Q: The target is glycine cleavage system protein H from Sporomusaceae.
Target sequence: MNETWTFPKELLYDGNRHWIQVQNGRARIGLTEYALELTGDVLYLSLPAVGTLLERGKSMGSLEAGKWIGRLEAPLSGTVSHVNETALQQPALINSEPYQHWLLEVVWTNEAEQQHLLSALEAAKQAEEWEENAQS
The binder is a 74-residue minibinder.
Starting binder sequence: SREIYRKFEAWLSKVNFRGLSPEEGEKAVRQELLKFYMENPEIDDMLAGYSDAEQLAIARGIMQLAQEKPVLNQ

Co-folded model of the target and the binder:
Amino acid sequence: MNETWTFPKELLYDGNRHWIQVQNGRARIGLTEYALELTGDVLYLSLPAVGTLLERGKSMGSLEAGKWIGRLEAPLSGTVSHVNETALQQPALINSEPYQHWLLEVVWTNEAEQQHLLSALEAAKQAEEWEENAQS
Amino acid sequence: SREIYRKFEAWLSKVNFRGLSPEEGEKAVRQELLKFYMENPEIDDMLAGYSDAEQLAIARGIMQLAQEKPVLNQ
Repeated sequence: MNETWTFPKELLYDGNRHWIQVQNGRARIGLTEYALELTGDVLYLSLPAVGTLLERGKSMGSLEAGKWIGRLEAPLSGTVSHVNETALQQPALINSEPYQHWLLEVVWTNEAEQQHLLSALEAAKQAEEWEENAQS
Repeated sequence: SREIYRKFEAWLSKVNFRGLSPEEGEKAVRQELLKFYMENPEIDDMLAGYSDAEQLAIARGIMQLAQEKPVLNQ
């Protein structure tokens, strides 16, 4: 059986891949422990430049990991205000401390989108359902 | 996947790899593929029928082929 994944209660989630930390109209976005179990160790990471306009559901980056390569989908619309240069230079830190190493910070352009984000309990439940479906 | 490689090859033709060691060139190609994926949303449609494992294999095959081109060895 798979191990239980941690979803910190103070964060919001877009389902199974990203955590979102909201503060004063800004949001930091990172990868959940669950997502990183599915991708494996992050080898390379590409993120948009500061000033880029993100649209919810569209690309906000891409990564290559041991078991996965693909685009990262933005969980919310906003303007990129910061990119975590440490994570870009040392992507493996994301795996070791996923809730410490955010990817990027945005200034929200549509705060109503927060209504689509999940609590930690909801995210944990969704991860369990995903595991059951992937194993069937 | 041959179409994705041809598009990526065209993308790489715009990148200057001169002065890079073979190791630096390999890392640069990997980084460029990620940038290519991020900036070219039509790739999603081309990959839509493939599993995660298949998409990874396609990407690594593309990177291997691109790293064998003379432009990267200059």
The structures are computed, and so is every effect on binding: these are a prediction model's reasonable guesses, not measurements. How does L33F, in the binder's helix 2, alter the way the binder recognises the target?

A: Recognition is predicted to improve, by a large margin. In the starting design, the binder's L33 only grazes the target's I69, whereas F33 packs firmly against it. The likely reason is that the larger aromatic side chain offers more nonpolar surface to I69. Nearby, the binder's Y37 also picks up the target's G70 and R71, while L34 loses its contact with E64. The L33F mutant becomes the running best.

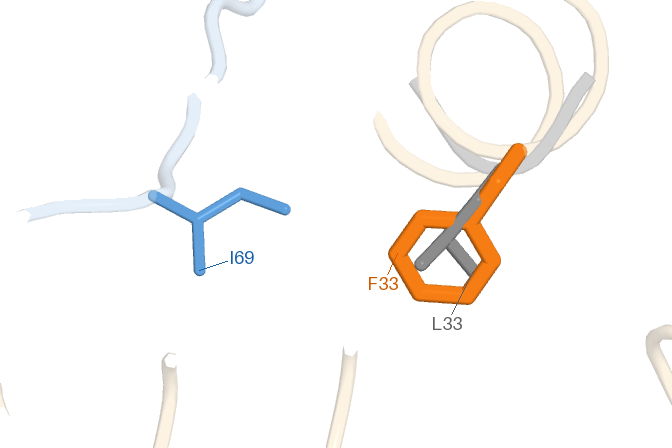
Close-up of L33F with the target's I69; the old side chain is gray, the new one orange and the target blue. The close-ups each come from a single predicted structure, whose polar contacts are dashed; the discussion ignores those that don't recur across predictions.

Q: Could W11F/Y37L cost the binder some of its grip on the target? W11 is in helix 1 and Y37 in helix 2.

A: No, the grip is predicted to tighten, by a plain margin. Position 11 has no steady contact with the target before or after. At position 37, Y37 packs on the target's I69, G70 and R71, and L37 keeps I69 and G70 but gives up R71. A purely nonpolar side chain may suit I69 better than one with a hydroxyl, but the two substitutions come together, so neither can be credited alone. Both are carried forward in the new running best.

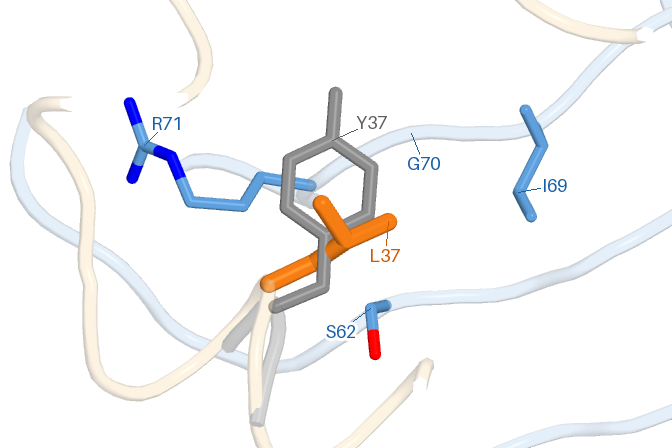
Close-up of Y37L with the target's S62, I69, G70 and R71.

Q: Would V15A/E39D disrupt binding to the target? V15 is in a loop of the binder, E39 in helix 2.

A: No, binding looks undisturbed in the prediction. Neither position has a steady contact with the target, with the old residues or the new. Both changes are also mild: one small nonpolar residue for another, and one acid for a shorter one. That probably explains the level result. The running best stays as it was, with V15 and E39.

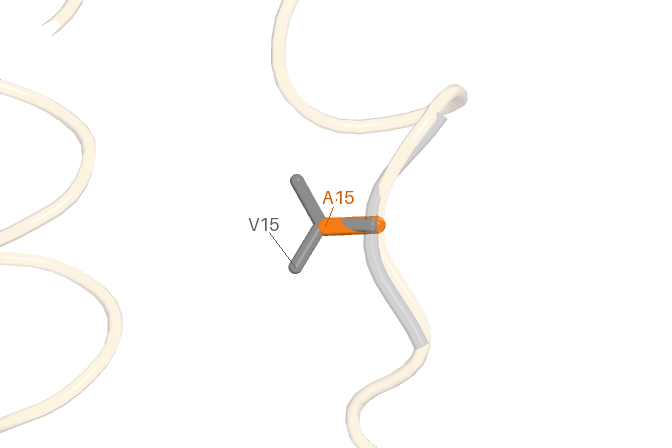
Close-up of V15A, with no target residue near enough to be drawn.

Q: In terms of binding, is the K27V/L34P/Q55E/L56H variant an improvement or a regression over the running best? The first two positions are in helix 2, the others in helix 4.

A: A regression, and a large one by prediction. In the running best, L34 is central: it packs on the target's Y44, L45, S46, S62, L63 and I69, and its backbone hydrogen-bonds to S62. L56 packs on K67, W68 and I69, while K27 and Q55 make only marginal contact with Y44 and I69. For this mutant the model settles on no reliable placement, so the new contacts can't be read. Proline in the middle of a helix is a plausible culprit, since it tends to break helices, but four substitutions arrive together and the blame can't be divided. None is kept.

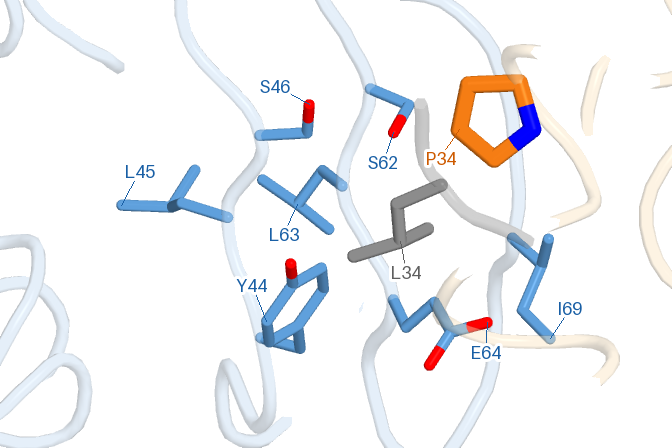
Close-up of L34P with the target's Y44, L45, S46, S62, L63, E64 and I69.

Q: After F33Y, how well does this binder bind?

A: Probably about as well as before. Y33 packs on the target's I69 just as F33 does. The aromatic ring common to both is probably what matters here, with the added hydroxyl neither helping nor hurting noticeably. The running best keeps F33.

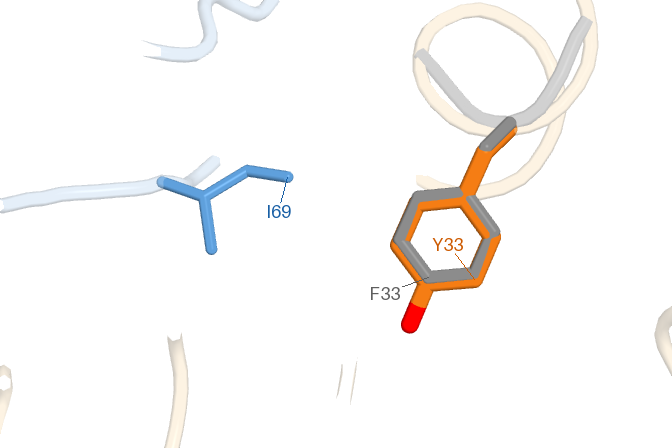
Close-up of F33Y with the target's I69.

Q: How does L34M/A59H alter the way the binder recognises the target? M34 would be in helix 2 and H59 in helix 4.

A: Recognition is predicted to worsen, by a large margin. L34 has the broad set of contacts already described, and A59 packs on the target's I69. With both replaced, the predicted pose is no longer dependable. Histidine is bulkier and more polar than alanine, which may suit the spot beside I69 poorly, but this pair doesn't show which substitution does the damage. The running best retains L34 and A59.

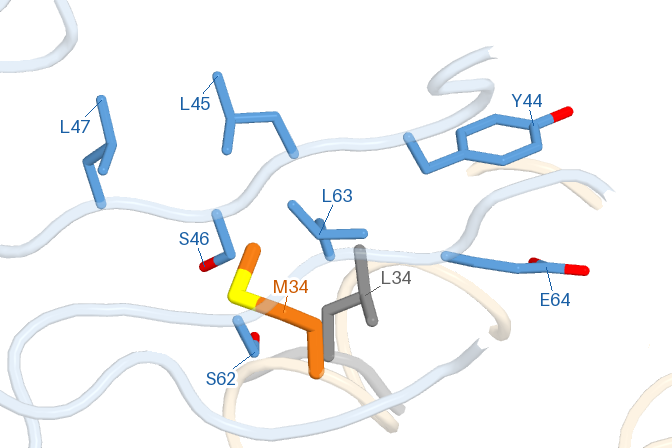
Close-up of L34M, laid onto the earlier design's pose, with the target's Y44, L45, S46, L47, S62, L63 and E64.

Q: Could V15S cost the binder some of its grip on the target?

A: No, the grip is predicted to stay as before. This loop position makes no steady contact with the target as valine or as serine, so a small polar residue probably has nothing there to upset. The running best still carries V15.

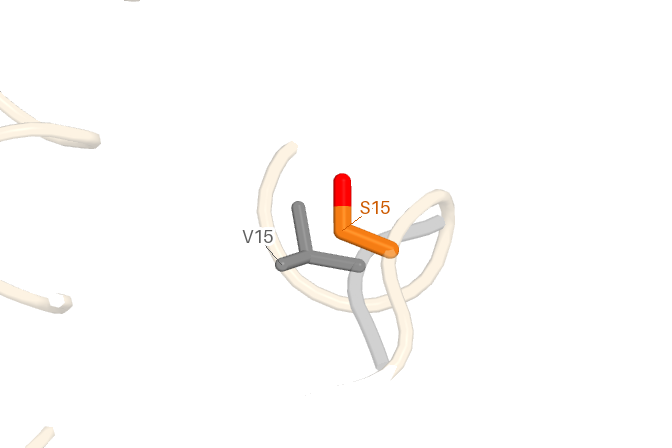
Close-up of V15S, with no target residue near enough to be drawn.

Q: Would M38E, in helix 2, disrupt binding to the target?

A: Yes, binding is predicted to be badly disrupted. M38 packs on the target's L47, P48 and G61, and its backbone hydrogen-bonds to S59. With E38 the model finds no pose it can trust. This substitution stands alone, so the loss belongs to it, and the likely reason is that a negative charge is poorly matched to nonpolar neighbours such as L47 and P48. M38 stays in the running best.

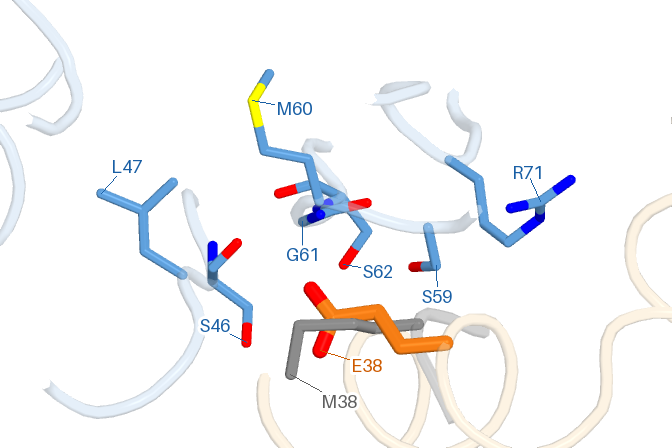
Close-up of M38E, laid onto the earlier design's pose, with the target's S46, L47, S59, M60, G61, S62 and R71.

Q: In terms of binding, is the L34I/L37H/M38A/L56E variant an improvement or a regression over the running best?

A: A regression, again predicted to be large. All four positions touch the target: L34 and M38 as before, L37 on I69 and G70, and L56 on K67, W68 and I69. No convincing pose remains for the mutant. Two nonpolar contacts become polar or charged and M38 shrinks to alanine, so a weaker nonpolar surface is a reasonable inference. Isoleucine at 34 can't be judged from this mixture. The running best is unchanged.

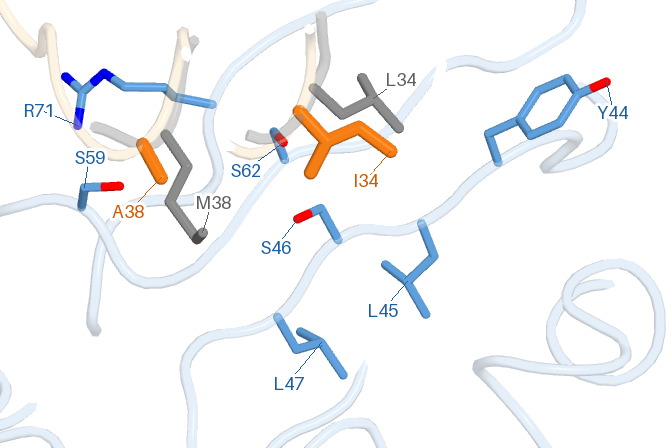
Close-up of L34I and M38A, laid onto the earlier design's pose, with the target's Y44, L45, S46, L47, S59, S62 and R71.

Q: After L34Y, how well does this binder bind?

A: Probably far less well than before. L34 sits among the target's Y44, L45, S46, S62, L63 and I69, and once tyrosine takes its place the model can't commit to a binding pose. Here position 34 is changed by itself, so the predicted loss is its own. Tyrosine is probably too large for a place already this crowded. L34 remains.

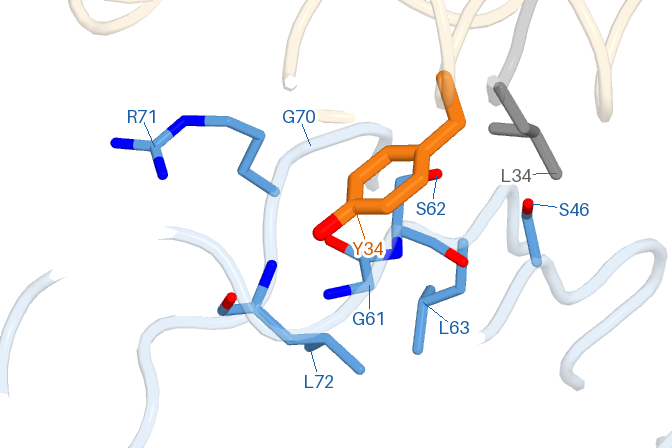
Close-up of L34Y, laid onto the earlier design's pose, with the target's S46, G61, S62, L63, G70, R71 and L72.

Q: How does L34G/R60F alter the way the binder recognises the target? R60 lies in helix 4.

A: Recognition is predicted to worsen greatly. Glycine removes the whole L34 side chain, and phenylalanine can't replace the salt bridge from R60 to the target's E64 or its side chain's hydrogen bond to the backbone of A65. Either loss could plausibly matter, but the mutant has no trustworthy pose and the two are not separated. The running best keeps L34 and R60.

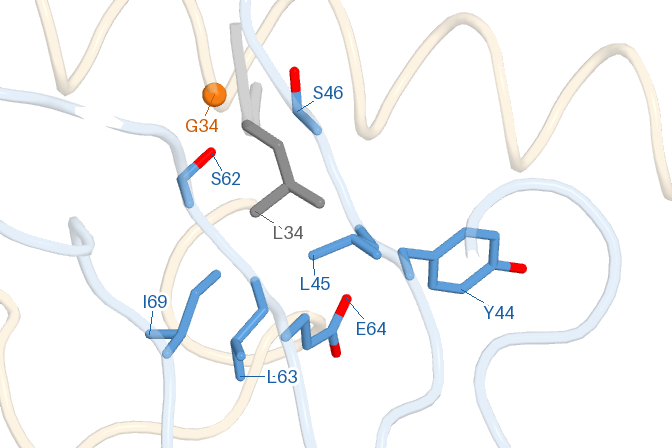
Close-up of L34G, laid onto the earlier design's pose, with the target's Y44, L45, S46, S62, L63, E64 and I69.

Q: Could L34H cost the binder some of its grip on the target?

A: Yes, the grip is predicted to loosen severely. This time the contacts can be read. H34 still packs on the target's Y44, S62, L63, E64 and I69 and hydrogen-bonds to S62 and E64, but it loses L45 and S46. Nearby, M38 loses L47, P48 and its backbone hydrogen bond to S59. The new polar contacts apparently don't make up for the nonpolar packing that goes. L34 stays.

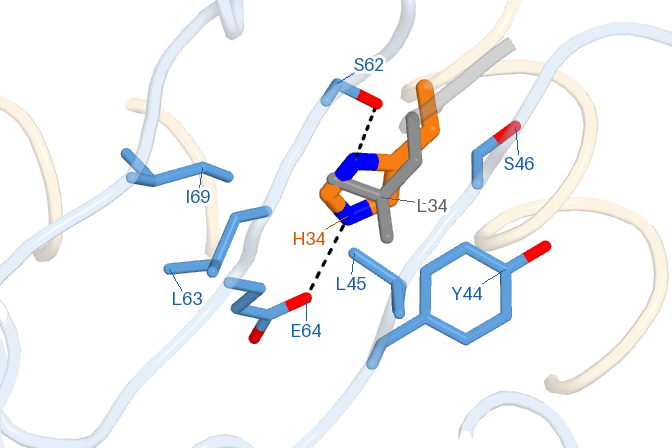
Close-up of L34H with the target's Y44, L45, S46, S62, L63, E64 and I69.

Q: Would L37E/D52S disrupt binding to the target? D52 is in helix 4.

A: Yes, binding is predicted to be heavily disrupted. L37 packs on the target's I69 and G70, and D52 on W68; the mutant yields no firm pose. A charged glutamate is probably a poor partner for I69, though the loss of D52 may contribute and the two can't be told apart. Neither substitution is adopted.

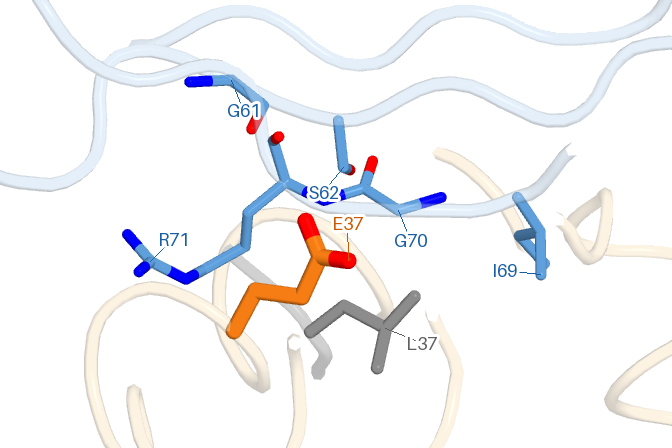
Close-up of L37E, laid onto the earlier design's pose, with the target's G61, S62, I69, G70 and R71.

Q: In terms of binding, is the M38Y/R60H variant an improvement or a regression over the running best?

A: A regression, predicted to be plain rather than drastic. Y38 packs on the target's S59, M60 and G61 but gives up L47, P48 and the backbone hydrogen bond to S59. H60 keeps a hydrogen bond to E64 but loses the salt bridge and the link to A65's backbone. Fewer favourable contacts at both positions fit the result, with the shares unknown. M38 and R60 are retained.

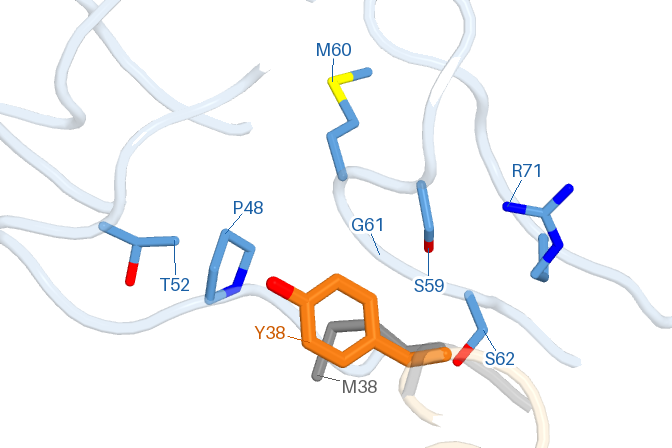
Close-up of M38Y with the target's P48, T52, S59, M60, G61, S62 and R71.

Q: After K7R/S21T/Q67F/P70F, how well does this binder bind? K7 is in helix 1, S21 in a loop, and Q67 and P70 in helix 4.

A: Probably better than before, by a plain margin. None of the four positions has a steady contact with the target, before or after, so the contacts don't explain the gain, and no single substitution can claim it. All four are carried forward in the new running best.

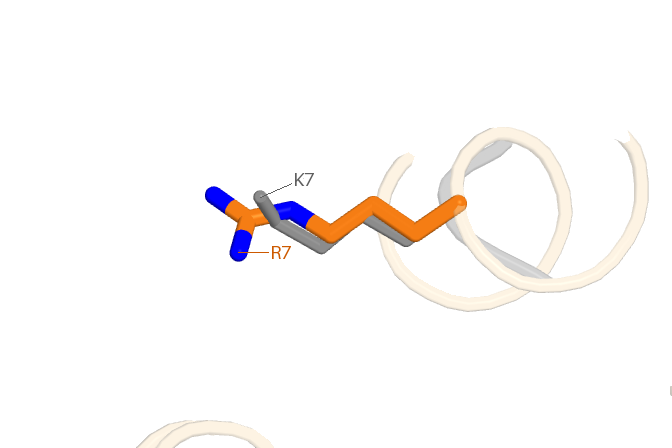
Close-up of K7R, with no target residue near enough to be drawn.

Q: How does L34V alter the way the binder recognises the target?

A: Recognition is predicted to be essentially unchanged. V34 packs on the target's Y44, S46, S62, L63 and E64 and keeps the backbone hydrogen bond to S62, though it loses L45 and I69. Around it, Q31 gains Y44, M38 gains S46 and L56 packs on W68. Valine is smaller than leucine but still nonpolar, which is probably why it is tolerated. The running best keeps L34.

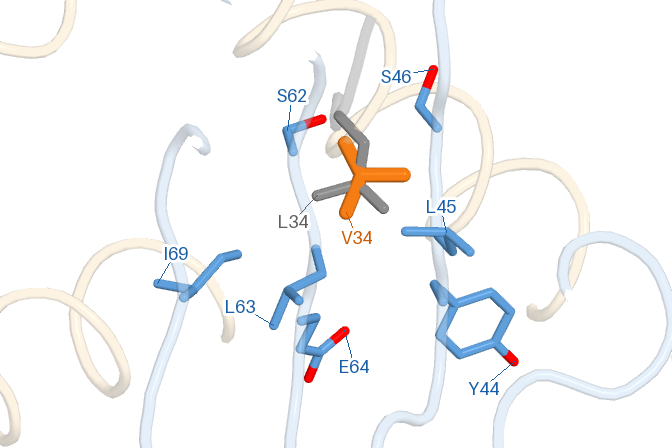
Close-up of L34V with the target's Y44, L45, S46, S62, L63, E64 and I69.

Q: Which design is the overall best, then?

A: The one carrying L33F, W11F/Y37L and K7R/S21T/Q67F/P70F, which is predicted to bind far better than the starting design.
Final binder sequence: SREIYRRFEAFLSKVNFRGLTPEEGEKAVRQEFLKFLMENPEIDDMLAGYSDAEQLAIARGIMQLAFEKFVLNQ

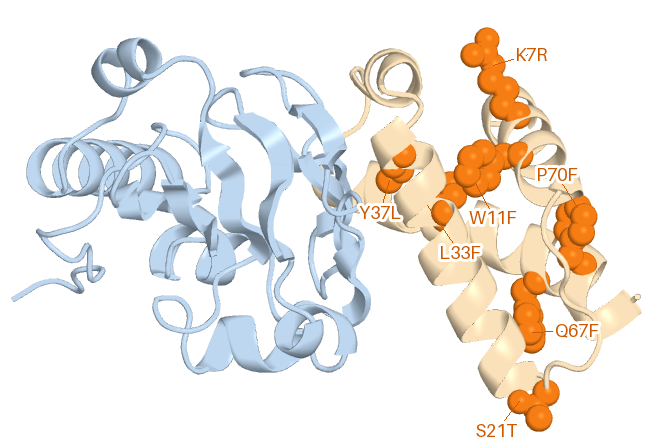
The whole final complex, with the target pale blue, the binder pale orange and the side chains that differ from the start shown as orange spheres.

Q: What does this target want from a binder?

A: The predictions favor a nonpolar strip along helix 2, backed by helix 4. Position 34 is the centre: leucine or valine serves, while tyrosine and histidine, each tried alone, are costly. Methionine, isoleucine, glycine and proline appear only in losing combinations, so they remain unresolved. Position 33 favors an aromatic ring against the target's I69, and phenylalanine and tyrosine look equivalent. Position 37 probably wants leucine, though that gain is shared with W11F. Position 38 favors methionine beside L47 and P48; glutamate is clearly disfavored, and tyrosine or alanine is doubtful.

On helix 4, L56 and A59 add nonpolar contact around I69, and R60 pairs its positive charge with the target's E64. In helix 3, D44 does the reverse with R71. Keeping these residues is the cautious choice, since changes at 56, 59 and 60 were tried only in company and D44 was never varied. Above all, the predictions advise against putting charge or extra polarity into the helix 2 strip. Away from the interface, position 15 tolerates small changes, and the gain from the substitutions at 7, 21, 67 and 70 shows that residues without target contacts can still matter, for reasons the contacts leave open.